Researcher: A leucine on one of the target's helices sits between charged neighbours, close to two loops. The target is a STAS/SEC14 domain-containing protein from Hymenobacter, and its partner is a 94-residue minibinder.

Target: MQDFSTPAFPILYRPDLDILVGRWLVEISLAEEVKQNYVQLFQAAAAANCRFWLLDARRRFRTTHEITNWVNQNAPRQALEKLGREIRVAFLLAPHQLLASTDSPPFPTLFHPVTGHPMSAQFTDEGQAISWLQEEQHRI

Starting design: SEREEELLEMAEAYVARAAVADAGDDEVFMAIMYVLGLLSIIVERVGEPGSEAERFYERMWRELGEALKAGDKERIIRLMEEALRFVREERRRQ

Folding the sequences together gives this model.
């Protein structure tokens, strides 16, 4: 199985859970590097045929409008083209990231343009994030 | 409902725009998402695992994804038109 990890952003498929786990271990200042981390994640998802992703962004600090908009546009396209199914993304965040100011954009919601339903959810507890993904595995 | 009727009208408009010969990739993608969104609303309303609507929705995701990856616009349009017919029939049953 091809490894899409980098030192700053390890990616691990958990076959016991059917969850793809990506963790940002450091703050990454360049938007293009963060986008490349997501591209690598999409490649890993396709290789594992995994629709359920846990993204640990607690150490990456913040997202930006540029990154959030890019992910909102590209992750649904990847789900359609490479997986042929809806995805679910749990963002694991530090508490201060949930209370971001009006000047900070939210982490990607992956809104469906018609229904308005997000394909992602935010958590501060890893166990709760995993439990939500497992619930979604039975729902979709 | 009035919301579903409005969304269906929008989806039909997006599909019509996607069918035009010079439609861009973004227009085609938006039409796909509108059609899938309508189907997801019906599946949610039925609420029954394994329903005909759920199986149809899963098939549309798979086949539209395959057609998009292949660049097969003609197939994309035919699939979306099939999905719109399905939505119209489901609404008549309500």
């Amino acid at each position: 199985m091809q490894d899409f990890s980098t030192p700053a952003f390890p990616i691990l498929y958990r076959p016991d859970l059917d969850i793809l786990v990506g963790r940002w271990l450091v703050e990454i200042s360049l938007a293009e590097e963060v986008k490349q981390n997501y591209v690598q994640l999409f490649q890993a998802a396709a290789a594992a045929n995994c629709r359920f992703w846990l993204l640990d962004a607690r150490r990456r600090f913040r997202t930006t409008h540029e990154i959030t908009n890019w992910v909102n546009q590209n992750a649904p396209r990847q789900a359609l083209e490479k997986l042929g199914r809806e995805i679910r993304v749990a963002f694991l965040l530090a508490p201060h990231q949930l209370l971001a100011s009006t000047d900070s954009p939210p982490f990607p919601t992956l809104f469906h343009p018609v229904t308005g339903h997000p394909m992602s959810a935010q958590f501060t507890d890893e166990g709760q994030a995993i439990s939500w993904l497992q619930e979604e595995q039975h729902r979709i | 409902s009035e919301r579903e009727e409005e969304l269906l009208e929008m989806a039909e408009a997006y599909v019509a725009r996607a069918a035009v010969a010079d439609a861009g990739d973004d227009e085609v993608f938006m039409a796909i998402m509108y059609v899938l969104g309508l189907l997801s609303i019906i599946v949610e309303r039925v609420g029954e695992p394994g329903s005909e609507a759920e199986r149809f929705y899963e098939r549309m995701w798979r086949e539209l994804g395959e057609a998009l990856k292949a660049g097969d616009k003609e197939r994309i349009i035919r699939l979306m038109e099939e999905a719109l017919r399905f939505v119209r029939e489901e609404r008549r049953r309500q």

How do they meet?

Modeller: The binder's Phe29 and Ile32 on helix 2, and Trp61 and Leu68 on helix 3, surround that leucine, Leu80. Helix 2 also lies along the target loop from His112 to Thr115, while binder Asp26 and Glu58 form salt bridges with target Arg77 and Arg85. All structures and binding effects here come from computation rather than measurement.

Researcher: Binder Phe29 rests against target Pro76, Arg77 and Leu80, and Trp61 covers target Ala79, Leu80 and Gly84 through Glu86. What does F29A+W61R do?

Modeller: It is predicted to bind far worse, with no reliable placement on the target. Losing both rings probably strips much of the nonpolar cover from Leu80, though their separate costs are unknown.

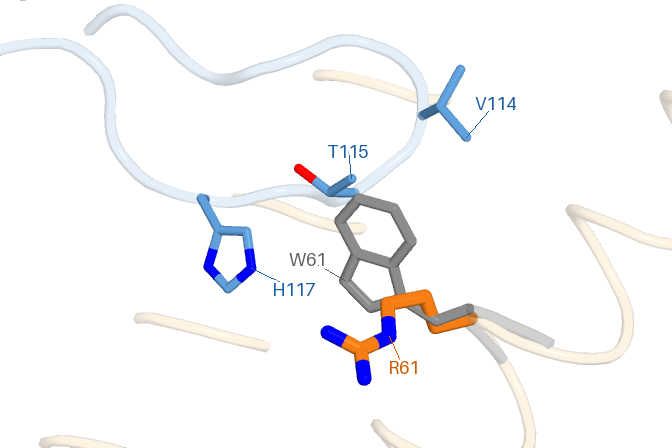
W61R is shown near target Val114, Thr115 and His117, with the old side chain gray, the new one orange and target residues blue. Only one of the repeated predictions is pictured each time, with dashes for its possible hydrogen bonds; the description keeps to bonds found in a majority of the models.

Researcher: What about L36Y+E44N on helix 2? Leu36 grazes target Leu80 and His112, and Glu44 just reaches target His117.

Modeller: The pair is predicted to destabilize the complex greatly, leaving its arrangement uncertain. Tyrosine may be too bulky there, but such light original contacts explain little.

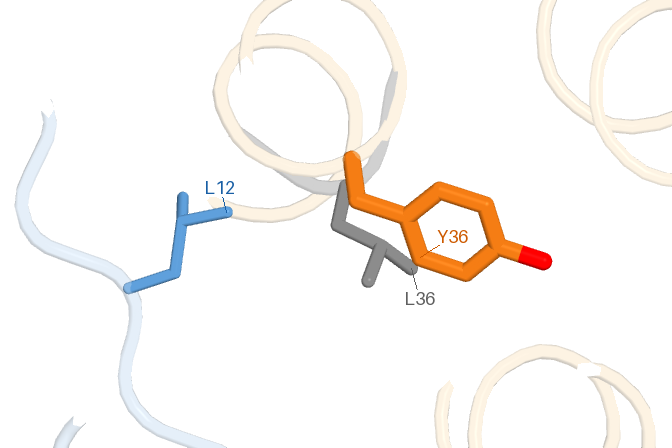
L36Y is shown with target Leu12.

Researcher: L7K+F29Y changes Leu7 on helix 1, which touches target Val114, and adds a hydroxyl to the ring beside target Pro76, Arg77 and Leu80. How does it fare?

Modeller: It is predicted to bind worse than the starting design, and its contacts cannot be trusted. Both substitutions bring polar groups to largely nonpolar contacts, where shedding water could be costly.

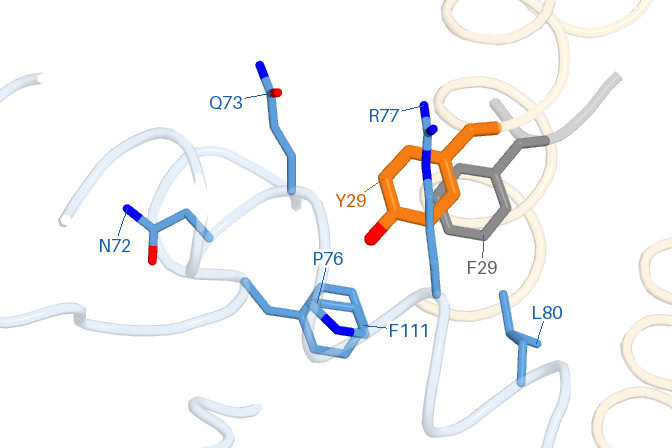
F29Y is shown among target residues including Pro76, Arg77, Leu80 and Phe111.

Researcher: In D25E+L68F, Asp25 on helix 2 has no consistent partner, while Leu68 lies against target Leu80 and Glu81. What happens?

Modeller: This variant is predicted to bind better, and both substitutions carry forward. Phe68 keeps the same partners, and Glu25 brushes target Arg77. The broader ring may cover Leu80 more fully, although the longer acidic side chain could also contribute.

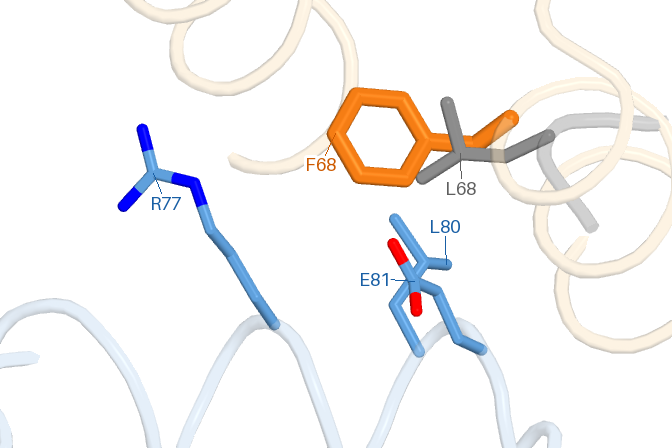
L68F is shown with target Arg77, Leu80 and Glu81.

Researcher: Y34V+F68R replaces that new ring at target Leu80 and Glu81, along with helix 2's Tyr34, which meets target Pro113 and Val114. What is the effect?

Modeller: Predicted binding is about the same, so neither is kept. Val34 retains only Val114. Arg68 leaves Leu80 and forms a salt bridge with Glu81, but lies against the target's similarly charged Arg77, which now pairs with binder Glu25. The new salt bridges may offset lost packing and charge repulsion.

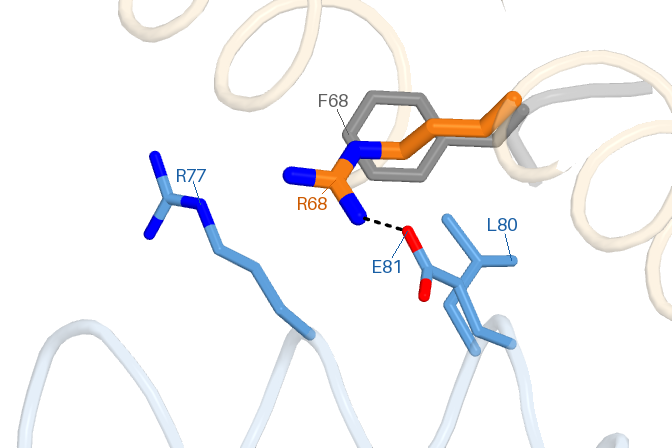
F68R is shown beside target Arg77, Leu80 and Glu81.

Researcher: And D26S+F29A? Asp26 pairs with target Arg77, and Phe29 contacts that arginine as well as Pro76 and Leu80.

Modeller: It is predicted to bind much worse than the best design so far. No dependable binding geometry emerges, plausibly because a charge pair and a large nonpolar contact disappear from the same target helix.

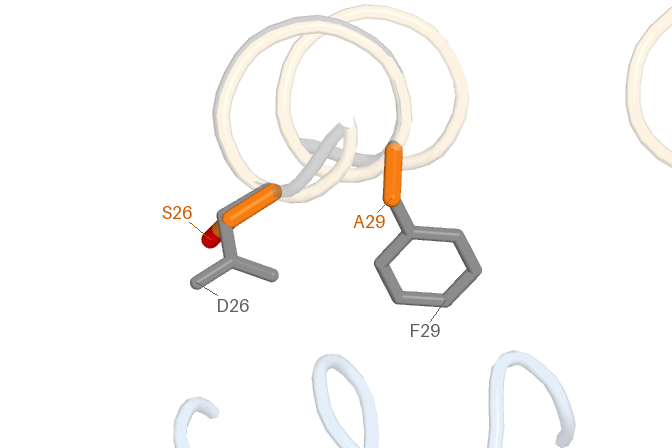
The binder's D26S+F29A substitutions are shown close up.

Researcher: A21E+P49R alters two binder loop residues, neither in regular contact with the target. Does that matter?

Modeller: The predicted stability of the complex is essentially unchanged, and the pair is left behind. Arg49 skims the target's His138, Arg139 and Ile140, and binder Glu54 gains a salt bridge to target Arg85. Such contacts may be too exposed to water to add much.

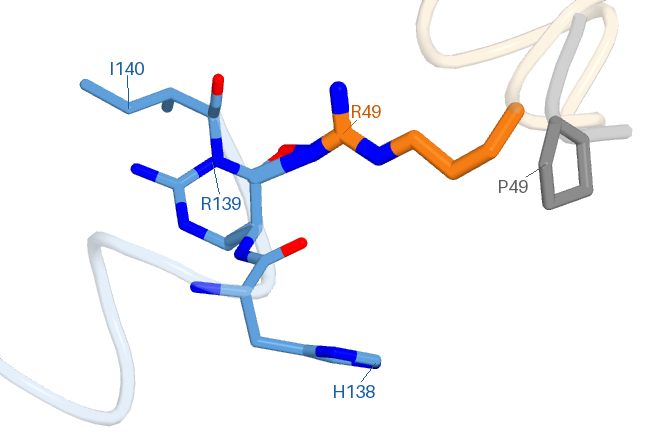
P49R is shown with target His138, Arg139 and Ile140.

Researcher: What of L7Y+G65I? Leu7 leans on target Val114, and Gly65 on helix 3 lightly touches target Leu80 and Glu81.

Modeller: These are predicted to destabilize the complex severely, and the binder's position becomes unclear. Glycine may let the two helices approach closely, leaving no room for branched isoleucine, but the tyrosine could share the blame.

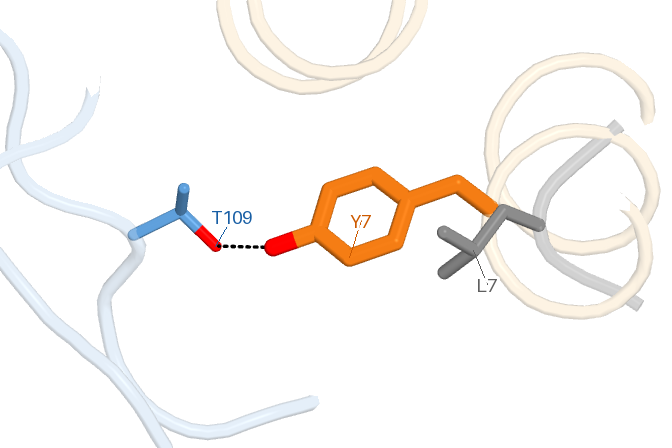
L7Y is shown with target Thr109.

Researcher: W61I+G65A puts a smaller side chain at that glycine and replaces the tryptophan spanning target Ala79, Leu80 and Gly84 through Glu86. What follows?

Modeller: Far worse binding is predicted, without a trustworthy docking arrangement. Isoleucine probably cannot span helix and loop as the flat tryptophan does. Whether Ala65 alone would fit remains open.

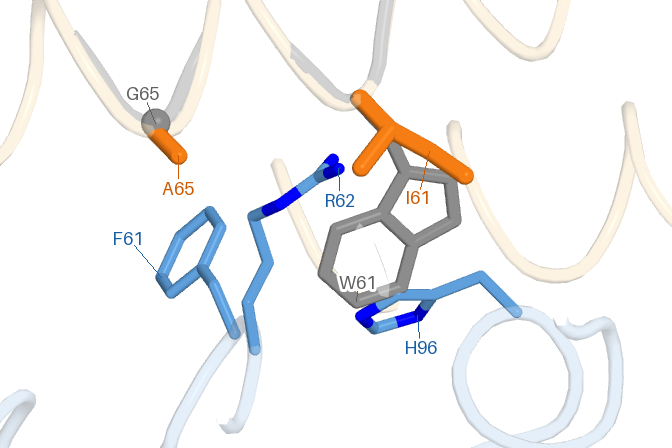
W61I+G65A is shown with target Phe61, Arg62 and His96.

Researcher: F29V+G37F removes the ring at target Pro76, Arg77 and Leu80, and adds one where helix 2's Gly37 grazes target His112 and Val114. How does that trade work out?

Modeller: It is predicted to bind much worse, and the new contacts are uncertain. Valine may leave a gap at the target helix, while phenylalanine may crowd the loop.

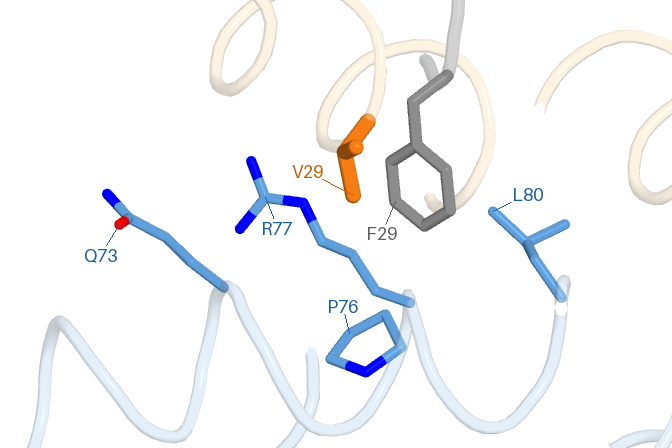
F29V is shown with target Gln73, Pro76, Arg77 and Leu80.

Researcher: F29Y+L36K changes the same Phe29 contact, plus Leu36 at the fringe of target Leu80. What is expected?

Modeller: A large destabilization of the complex is predicted, with no well-defined fit. A hydroxyl and a charge near Leu80 probably suit it poorly. Both variants containing Tyr29 lose ground, though neither isolates it.

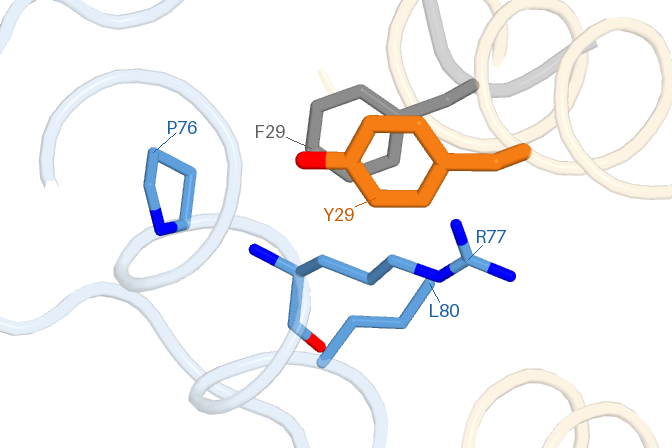
F29Y is shown beside target Pro76, Arg77 and Leu80.

Researcher: How about Y34F+L36I? Tyr34 sits against target Pro113 and Val114, while Leu36 only skims target Leu80.

Modeller: That variant is predicted to bind worse. Phe34 keeps Val114 but loses Pro113, Ile36 still skims Leu80, and binder Glu25 pairs with target Arg77. The Val34 variant also loses Pro113 without a net penalty, so the contacts don't settle the cause. Isoleucine's branching near the backbone may suit the helix less well.

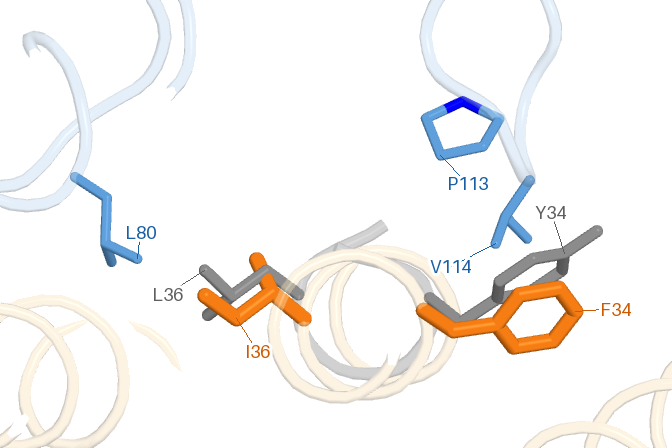
Y34F+L36I is shown with target Leu80, Pro113 and Val114.

Researcher: In R3N+I32L, Arg3 on helix 1 brushes target Val114 and Thr115, and Ile32 presses against target Leu80. What changes?

Modeller: The pair is predicted to destabilize the complex. Asn3 has no lasting contact, while Leu32 still meets Leu80. Either the lost reach to the loop or the altered shape against Leu80 could be responsible.

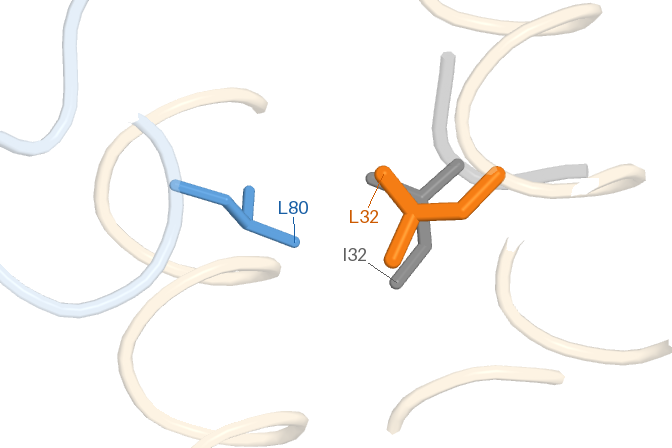
I32L is shown with target Leu80.

Researcher: M33F+W61F changes helix 2's Met33, which touches target Pro113, and the tryptophan over target Ala79, Leu80 and Gly84 through Glu86. How does it compare?

Modeller: It is predicted to bind worse than the best design so far. Phe33 touches target Pro76, His112 and Pro113, with a backbone hydrogen bond to His112, and binder Glu25 pairs with target Arg77. Phe61 keeps every partner except Ala79. Its smaller ring may cover them less fully, or Phe33 may fit awkwardly despite its added contacts.

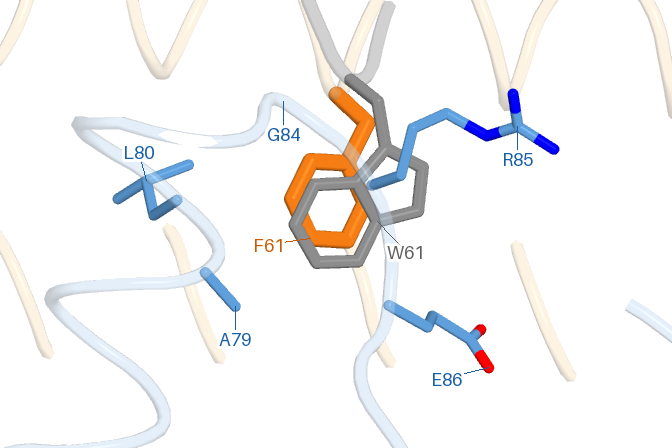
W61F is shown with target Ala79, Leu80, Gly84, Arg85 and Glu86.

Researcher: What does L7Y+F68P do, given Leu7's contact with target Val114 and Phe68's with target Leu80 and Glu81?

Modeller: It is predicted to bind far worse. Tyr7 still meets Val114, but Pro68 makes no sustained contact, and binder Phe29 loses target Pro76. Binder Lys69 does gain a hydrogen bond to Glu81's backbone. Proline lacks the backbone hydrogen a helix uses, so it may distort helix 3 besides removing the ring.

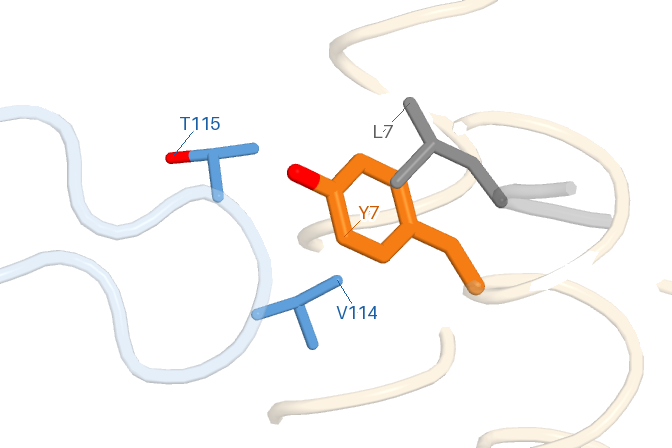
L7Y is shown beside target Val114 and Thr115.

Researcher: And G37A+E52R? Gly37 lies just within reach of target His112 and Val114, while Glu52 on helix 3 has no regular target partner.

Modeller: Together they are predicted to stabilize the complex, and both carry forward. Ala37 nestles against Val114 and binder Met33 gains target Leu80, although binder Leu7 loses Val114 and Tyr57 loses its hydrogen bond to target Glu86. The added methyl plausibly fills a small space and steadies helix 2. Arg52 has no consistent target contact, but could help indirectly.

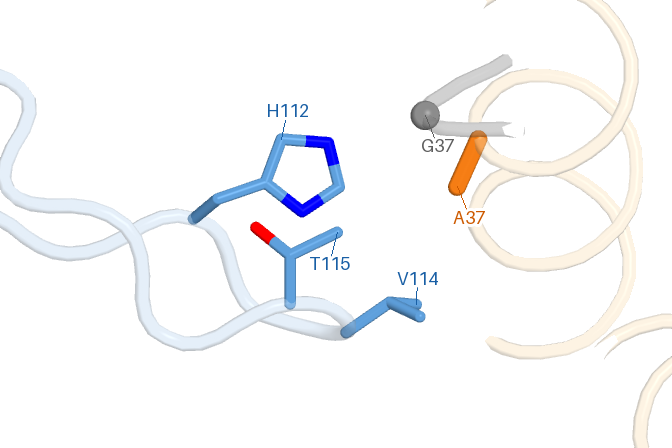
G37A is shown with target His112, Val114 and Thr115.

Researcher: On that design, Phe29 meets target Pro76, Arg77 and Leu80, and Trp61 meets target Leu80 and Gly84 through Glu86. What about F29I+W61F?

Modeller: Much worse binding is predicted, with no secure placement. Both side chains stay hydrophobic but shrink, which suggests that size and shape matter around Leu80.

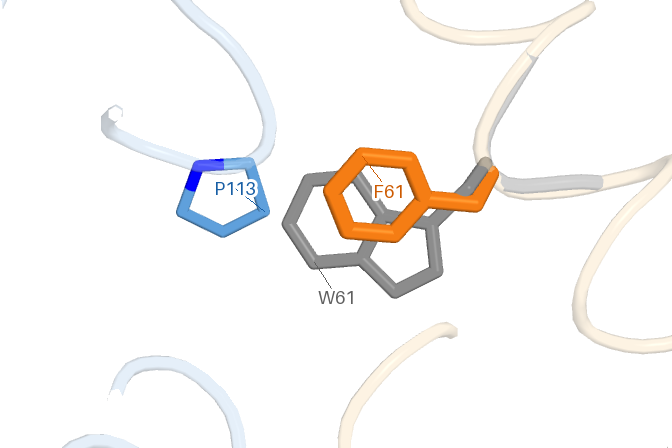
W61F is shown with target Pro113.

Researcher: W61Y+F68R changes that same tryptophan and the ring against target Leu80 and Glu81. What is the result?

Modeller: It is predicted to destabilize the complex greatly, leaving the contacts unresolved. Arg68 is tolerated alongside Val34, so suspicion falls on Tyr61, or on weakening two contacts with Leu80 at once.

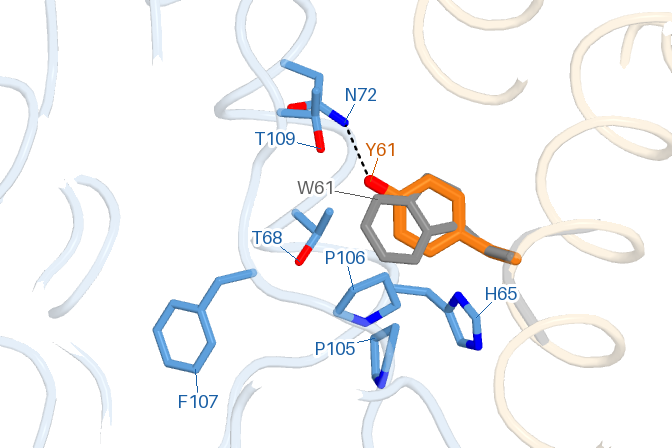
W61Y is shown with target residues including His65, Thr68, Asn72 and Phe107.

Researcher: Which design is best overall?

Modeller: The one carrying D25E+G37A+E52R+L68F. It is predicted to bind far better than the starting design, with a confidently modelled interface.

Final design: SEREEELLEMAEAYVARAAVADAGEDEVFMAIMYVLALLSIIVERVGEPGSRAERFYERMWRELGEAFKAGDKERIIRLMEEALRFVREERRRQ

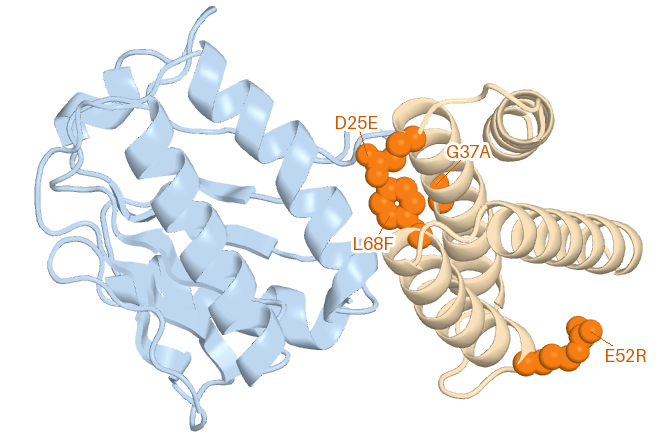
The final complex is shown with the target pale blue, the binder pale orange and the side chains of D25E+G37A+E52R+L68F as orange spheres.

Researcher: So what does this target want from a binder?

Modeller: The predictions favor a close-fitting nonpolar cluster around target Leu80, built from the binder's aromatic Phe29, Trp61 and Phe68, supported by Ile32 and Met33. Along target Pro113 and Val114, they favor binder Met30, Met33 and Tyr34, with a small alanine at position 37. At the edges, the binder's acidic Asp26 and Glu58 pair with target Arg77 and Arg85, and its Lys69 rests against target Glu81.

Because the substitutions come in pairs, preferences at single positions remain inferences. Still, every variant that replaces binder Phe29 or Trp61 is predicted to bind worse, even with another aromatic ring. The predictions also argue against bulky residues at binder positions 37 and 65, proline at 68, and replacing Leu7 or Leu36. They favor keeping the central rings and making modest nonpolar additions around them.